# Designing a nanobody against a DUF2087 protein

The target is a DUF2087 domain-containing protein from Cyanophyceae: MDTKQTVVDENSESWSSRILRNFLEKDNSDQILKEIPAQRKKRLVILQWLVEKFEVGVKYPESQVNATIKKYYPDYATLRRELIVNQLMQRQNGVYWRVAEG

The starting nanobody, numbered sequentially rather than by an antibody scheme: QVQLVESGGGLVQAGGSLRLSCAASGYTIGGYNMGWFRQAPGKEREGVAAMLGLVGVELYADSVKGRFTISRDKGKNTVYLQMDSLKPEDTATYYCAAARTLSPEGLFDHWGQGTQVTVSS

In silico complex, binder last:
Amino acid sequence: MDTKQTVVDENSESWSSRILRNFLEKDNSDQILKEIPAQRKKRLVILQWLVEKFEVGVKYPESQVNATIKKYYPDYATLRRELIVNQLMQRQNGVYWRVAEG
Amino acid sequence: QVQLVESGGGLVQAGGSLRLSCAASGYTIGGYNMGWFRQAPGKEREGVAAMLGLVGVELYADSVKGRFTISRDKGKNTVYLQMDSLKPEDTATYYCAAARTLSPEGLFDHWGQGTQVTVSS
């Protein structure tokens, strides 16, 4: 077995990758979220994917969080709240940061 | 550098149980998405179970739901696959894999060498 990714096949896919493909739409090189999943497990997959767009150790004003999320989905306020509720990000006095480890 | 070492494989009778371990070094498993894959002779490798590092969601292939359980012990930096009600069809080399981020491509960056599981009828 090669420890490098020399062979990419669909049988090595995880369920999470399948969820991402189902809920993300590729437009050229961009990935756009089509809808927020109603099922909690699927939604958590999307939220983990989304929080990975933020750097650990960086503090963001709310407007920057909104702008980052808006690249992927127009209702950024809902997703911003979901990131806080699911403890993937924290906030204080209008400043947000990514939680380093779940 | 990230290293993954599987253990716990062996020969077992149908209906029996095994627990596979994947000891990780060079990183803390809490920050990675971990997966178990298997490959039987003459067949393509398939995903069996995964655990997302940040949200902790457990994911399973339909063929193993209800029989296999993925878990982790952050203190030992180890991921487990508990395999119950084993069938001859579960015979395969089992691989542990790790990915830093989620992607629609589903690529895993690091792979173990594999451990053999043989289920006799």

Every structure and binding outcome here is computed, not measured.

## First changes in the binding loops

The first candidate carries G106→N in CDR3 and, compared with the starting design, shows about the same predicted affinity. The glycine only grazes target S12 and S17, whereas the asparagine makes a backbone hydrogen bond with S17. The new bond brings no evident benefit, and the starting design remains the current lead.

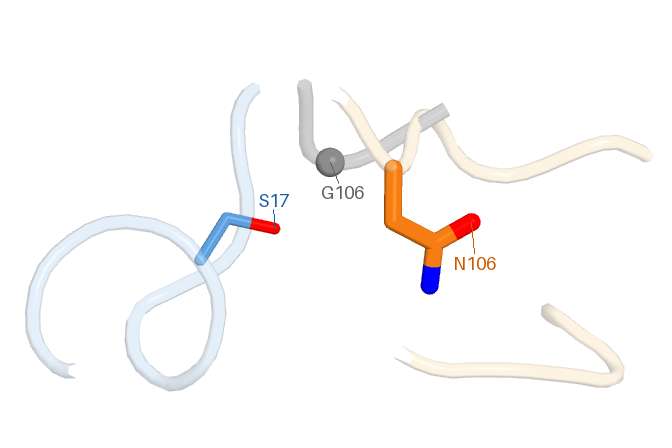
G106→N beside target S17, with the old residue in gray, the new in orange and the target in blue. These views use one predicted model apiece and draw its polar contacts as dashes; only those that persist from model to model count as bonds in the text.

The sequence containing V57→L in CDR2 is predicted to bind more tightly, and it becomes the current lead. Valine rests against target K41 and L44, while leucine keeps K41 as the nanobody settles into a different position. The longer side chain may suit the aliphatic stem of that lysine, but the contacts alone do not explain the gain.

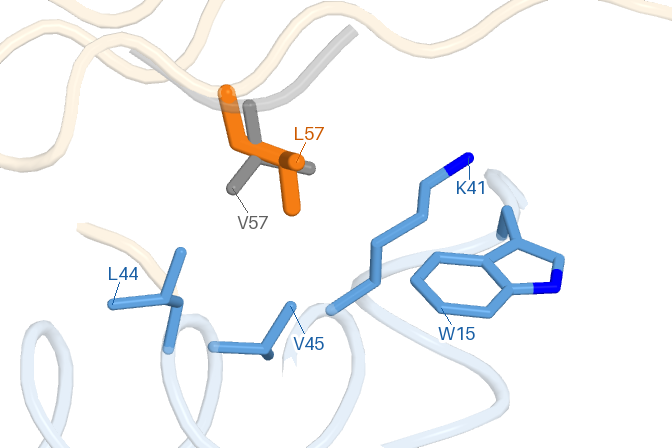
V57→L with target W15, K41, L44 and V45.

For G31→A in CDR1, the computed binding call is essentially unchanged. Glycine brushes target E101, and alanine brushes both A100 and E101. Elsewhere, binder L57 picks up target L44, and binder L54 loses a backbone hydrogen bond with target Q48. The added methyl seems to contribute little and is not kept.

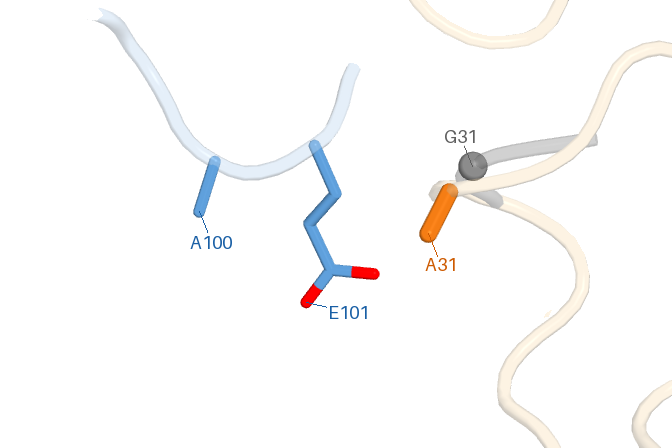
G31→A near target A100 and E101.

Together, L102→G and P104→R in CDR3 seem to hurt predicted binding severely, and both are dropped. In the current lead, binder L102 lies against target V45 and Q48, and binder P104 against target L20; they also make backbone hydrogen bonds with target E52 and R21, respectively. The new candidate cannot be placed reliably on the target. Lost hydrophobic surface and a floppier loop are plausible causes, but neither replacement can be singled out.

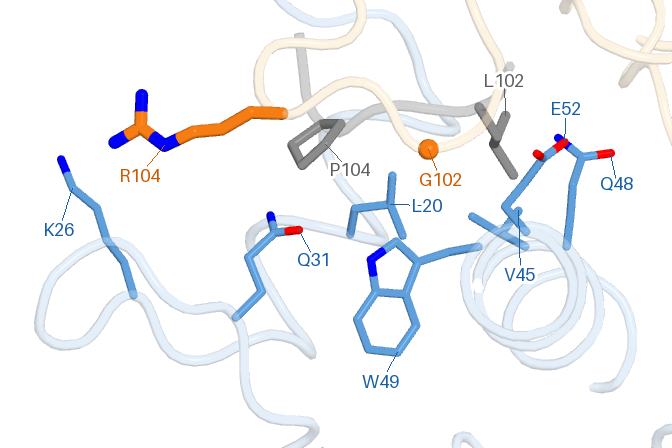
L102→G and P104→R with target L20, V45, Q48 and E52.

Compared with the current lead, the binder carrying L59→F in CDR2 and L107→R in CDR3 shows a large gain in predicted affinity. Both are carried forward. Binder L59 meets target W15 and S16, whereas F59 spans W15, I19 and K41. At binder position 107, arginine gives up the leucine's contact with target V7 and finds no lasting partner. The nanobody also moves, bringing its L57 onto target L44 and its E58 into a backbone hydrogen bond with target K41. The aromatic ring may fill this largely nonpolar patch better, although the replacements are not tested separately.

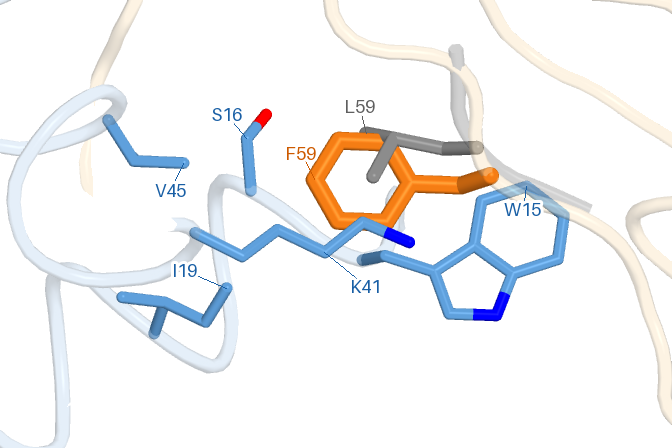
L59→F among target W15, S16, I19, K41 and V45.

The sequence containing G31→S in CDR1 is expected to bind about as tightly as the current lead, which stays in place. In this lead the glycine makes a backbone hydrogen bond with target E101, while serine only skims A100 and E101. That bond to the target's tail appears dispensable.

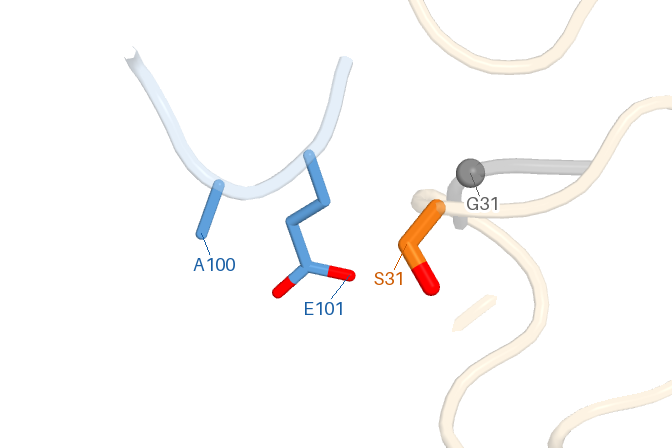
G31→S near target A100 and E101.

## Around target Q48 and W15

For L57→F in CDR2 with L102→F in CDR3, the computed call is much weaker binding, so neither is kept. Binder F57 retains target K41 but loses L44. Binder F102 touches target Q48, W49 and E52, without the leucine's V45 contact or backbone hydrogen bond with E52. The nanobody is displaced, and despite new contacts elsewhere, its N33 and V55 lose their hydrogen bonds with target Q48. One or both rings may be too bulky to sit closely against this helix.

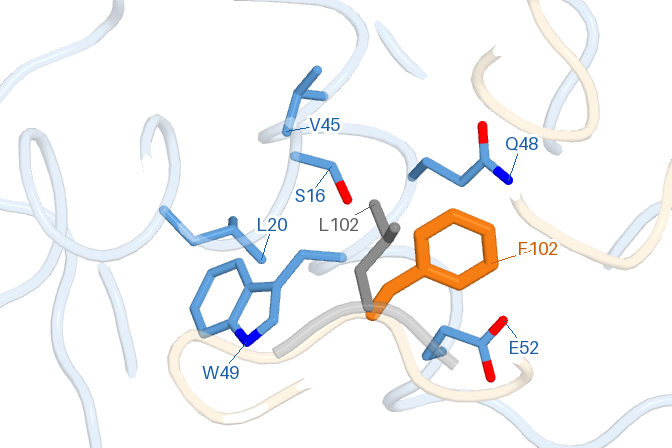
L102→F with target V45, Q48, W49 and E52.

The CDR1 pair G31→A and N33→G looks very damaging to predicted binding and is discarded. Alanine trades the backbone hydrogen bond with target E101 for glancing contacts, and removing the binder's N33 side chain removes its hydrogen bond to target Q48. Binder L54 and V55 also stop nestling against that glutamine. Since G31→A alone is neutral on an earlier lead, the loss of N33 is the likelier cause.

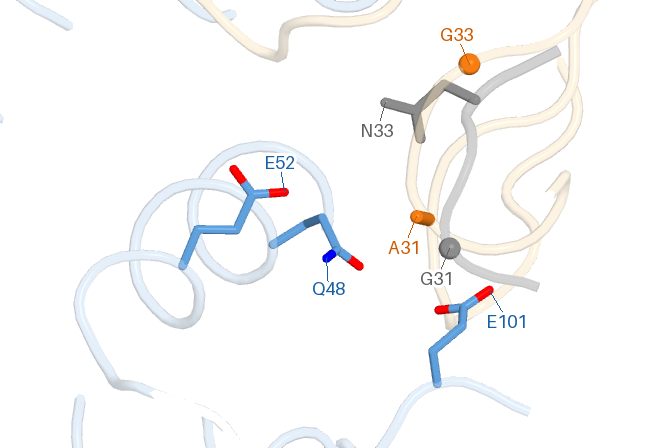
G31→A and N33→G with target Q48, E52 and E101.

Relative to the current lead, the binder carrying F59→Y in CDR2 and F108→T in CDR3 shows a loss of predicted affinity and is set aside. Tyrosine keeps target W15 but loses I19 and K41, and neighbouring binder E58 loses its backbone hydrogen bond with K41 as the nanobody repositions. Threonine fails to hold the contact that binder F108 makes with target S14. A hydroxyl may be unwelcome in the nonpolar patch, though losing the ring at 108 could also matter.

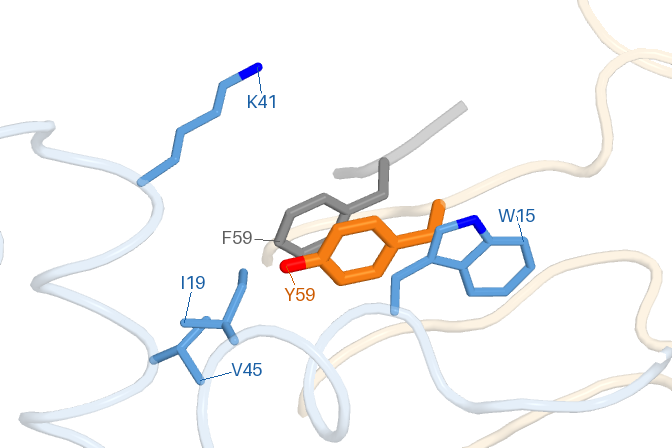
F59→Y with target W15, I19, K41 and V45.

The sequence containing V55→T and G56→R in CDR2 is predicted to bind more tightly and takes over as the current lead. Threonine is branched like valine and preserves its contacts with target L44, Q48 and L88, including the backbone hydrogen bond with Q48. Its hydroxyl adds a further bond to that glutamine. Arginine lightly touches target G102, where glycine has no regular partner. Elsewhere, binder G30 gains a backbone bond with target G102, while binder L54 loses its own with target Q48. Adding a polar group while preserving shape is an attractive explanation, but the gain belongs to the pair.

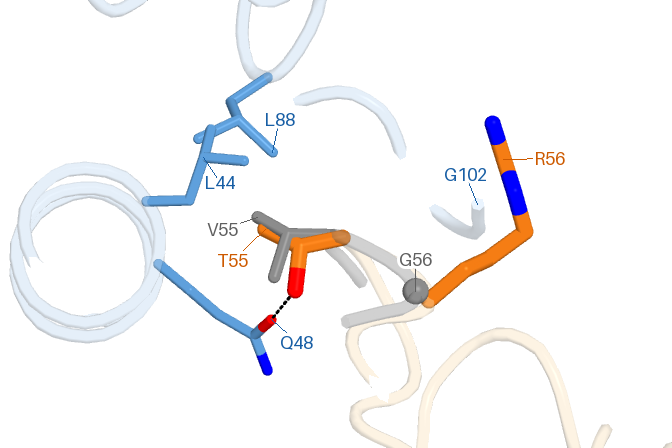
V55→T and G56→R with target L44, Q48, L88 and G102.

## CDR3, CDR1 and the target's two ends

With N33→S in CDR1 and G106→P in CDR3, the computed binding call is about level, and the current lead is retained. Serine, like asparagine, hydrogen-bonds to target Q48, suggesting that another small polar side chain can do this job. Proline has no amide hydrogen to donate, and it exchanges the glycine's backbone bond with target E13 for packing against E13 and S17. These changes may roughly cancel.

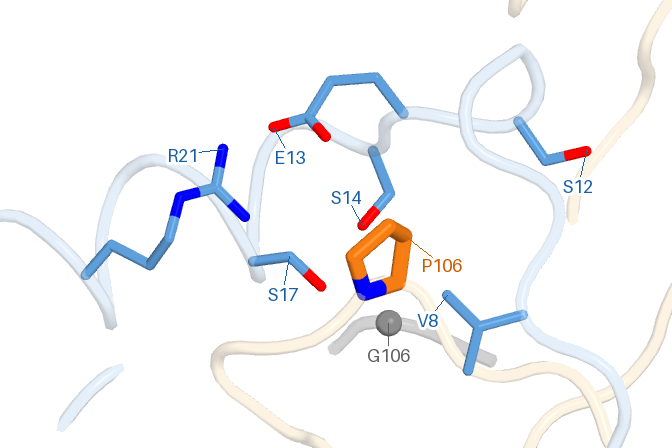
G106→P with target S12, E13, S14 and S17.

Making L102→K and P104→L in CDR3 seems to hurt predicted binding, so both are left behind. Lysine leans on target E52 and abandons the leucine's contacts with V45, Q48 and W49. Binder position 104 leaves target L20 and R21 for Q48 and W49, with backbone hydrogen bonds to S14, S16 and S17. The loop apparently rearranges, and its new bonds do not seem to repay the loss of the original fit.

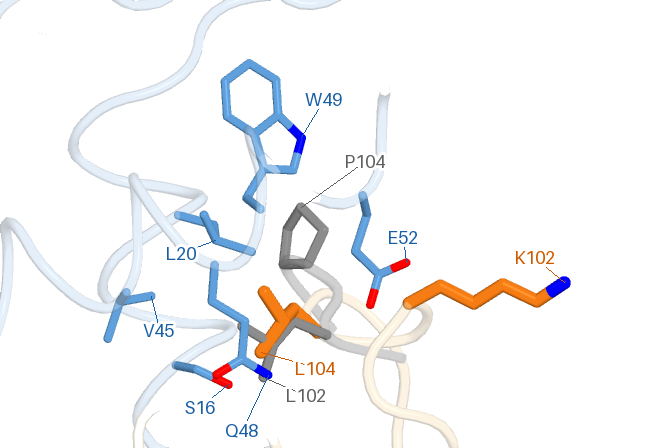
L102→K and P104→L near target L20, V45, Q48, W49 and E52, with the old binder overlaid on the new pose.

Against the current lead, the binder carrying T28→S and G31→S in CDR1 shows a gain in predicted affinity, and both replacements are adopted. Binder T28 only grazes target E101, whereas S28 hydrogen-bonds to it. Position 31 stays in light contact with target A100 and E101. The earlier neutral result for G31→S points toward S28 as the contributor, although that comparison uses a different lead.

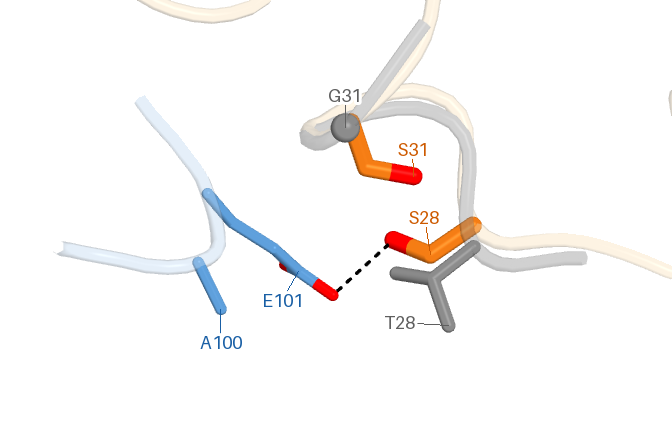
T28→S and G31→S beside target A100 and E101.

## The loops against the target's helices

For F59→Q in CDR2, the computed call is far weaker binding, and phenylalanine stays. Glutamine still touches target W15 and S16, and even hydrogen-bonds to S16, but it loses I19 and K41. Binder A50 also leaves target W15, and framework R45 loses its bonds to target E10 and N11. Because this replacement is made alone, it is good evidence that a polar bond cannot substitute here for a broad hydrophobic surface.

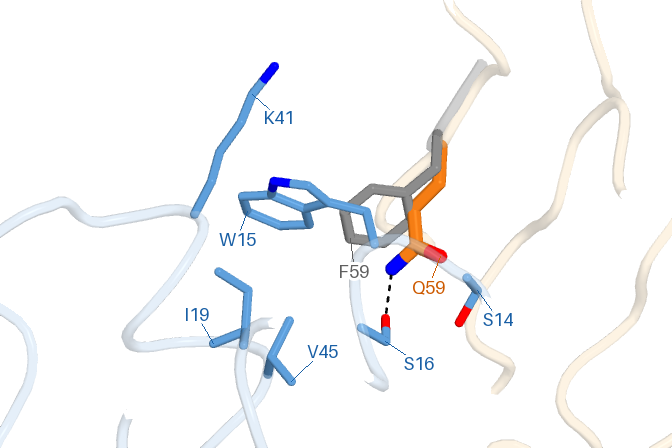
F59→Q with target W15, S16, I19 and K41.

The sequence containing L52→P and G53→Y in CDR2 is predicted to bind much more loosely and is not pursued. Proline scarcely reaches target Q48, against which leucine sits. Tyrosine contacts Q48 and hydrogen-bonds to target R98, but the glycine's backbone bond with target G102 disappears. Binder R45 and A50 again lose their bonds and packing, respectively. Either a constrained proline or a bulky residue in place of glycine could distort the loop.

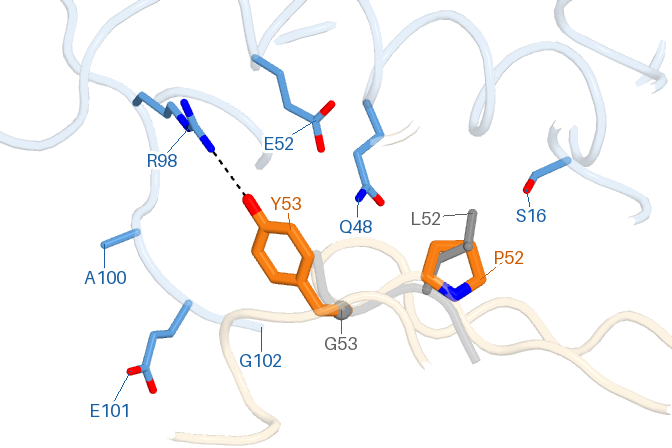
L52→P and G53→Y with target Q48, E52, R98 and G102.

Combining R56→K in CDR2 with L102→R in CDR3 appears to harm predicted binding greatly, and the current lead stands. Lysine preserves the contact of position 56 with target G102. Binder R102 forms a salt bridge with target E52, but gives up V45, Q48 and W49 and approaches the positively charged target R98. Lost packing and charge repulsion may outweigh the salt bridge, though a cost from R56→K is not excluded.

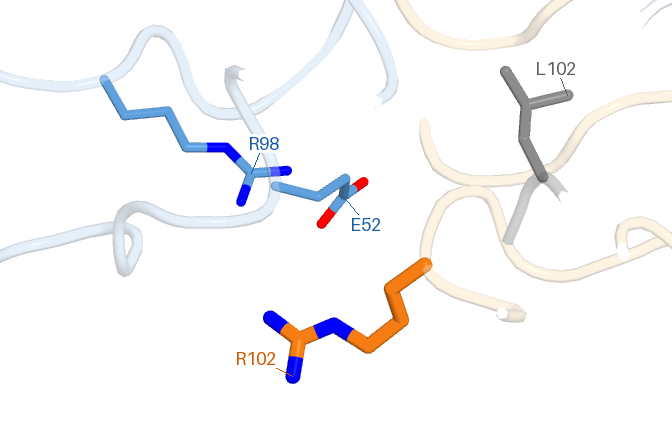
L102→R near target E52 and R98, with the old binder overlaid on the new pose.

Compared with the current lead, the binder carrying G53→R in CDR2 and L102→T in CDR3 shows lower predicted affinity and is dropped. Arginine exchanges the glycine's backbone bond with target G102 for a salt bridge with E52, again close to target R98. Threonine keeps target W49 and hydrogen-bonds to Q48 and E52, but lacks the leucine's packing against V45 and Q48. Once more, added polar contacts seem not to make up for what they displace.

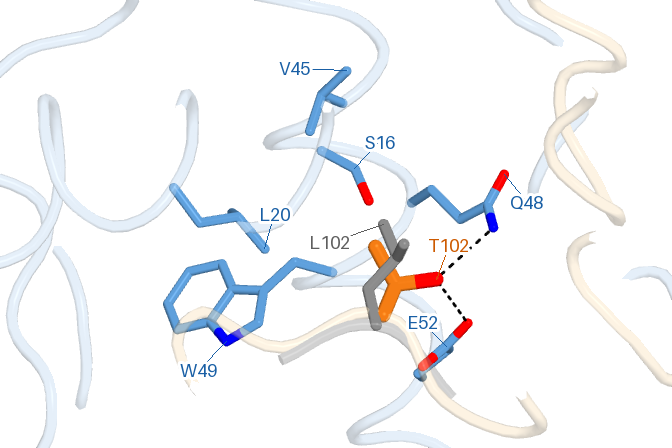
L102→T with target V45, Q48, W49 and E52.

The sequence containing G30→N in CDR1 and T55→S in CDR2 is expected to bind far more loosely, and neither replacement is kept. Asparagine rests on target E101 but loses the glycine's backbone bond with target G102, and framework R72 loses its bond to the same residue. Serine retains the hydrogen bonds with target Q48, yet without threonine's methyl it no longer fits against L44, Q48 and L88. Either the lost packing or the looser hold on the target's tail could explain the decline.

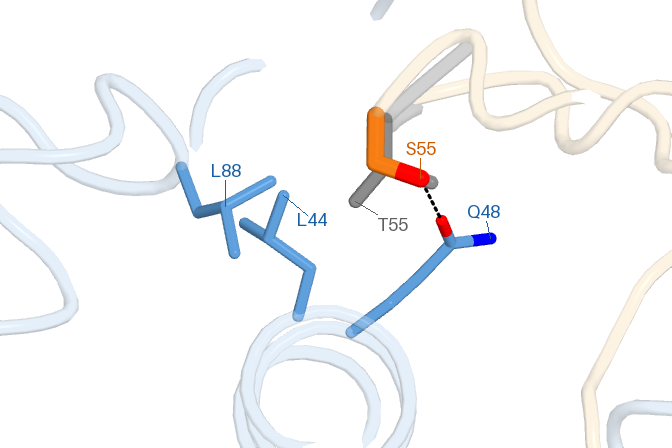
T55→S with target L44, Q48 and L88.

## The interface as a whole

The best design overall carries T28→S, G31→S, V55→T, G56→R, V57→L, L59→F and L107→R. It is predicted to bind far better than the starting nanobody, and its interface is modelled with confidence.

Its sequence is: QVQLVESGGGLVQAGGSLRLSCAASGYSIGSYNMGWFRQAPGKEREGVAAMLGLTRLEFYADSVKGRFTISRDKGKNTVYLQMDSLKPEDTATYYCAAARTLSPEGRFDHWGQGTQVTVSS

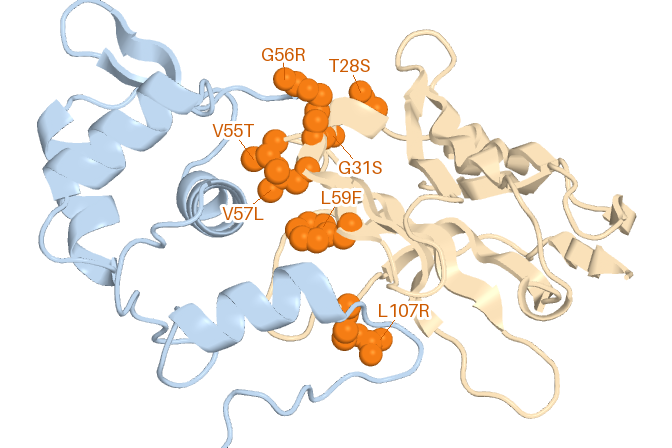
The final complex, with the target in pale blue, the binder in pale orange and side chains that differ from the start as orange spheres.

The predictions favor a binder that covers the target's helices with well-fitted hydrophobic side chains. At binder position 59 they favor phenylalanine, against target W15, S16, I19 and K41. Leucine suits binder position 57, beside target K41, L44 and V45, and also binder position 102, over target V45, Q48 and W49. Binder P104 completes this surface at target L20 and Q31. Every candidate that replaces L102 or P104 fares worse, although each also carries another change.

Around this core, the predictions favor compact hydrogen-bonding partners for target Q48: asparagine or serine at binder position 33, and threonine at 55, which supplies packing as well. At the target's tail, they favor binder S28 facing E101, and glycines at binder positions 30 and 53, whose backbones bond with target G102. Binder positions 31 and 106 appear more tolerant.

The predictions argue against polar side chains at binder position 59, paired aromatic rings at 57 and 102, and stripping away the side chain at 33 or the methyl at 55, though most of this evidence comes from paired replacements. They also discourage reaching for target E52 with a positive charge, since target R98 lies close by. New polar contacts are favored where they leave the hydrophobic fit intact.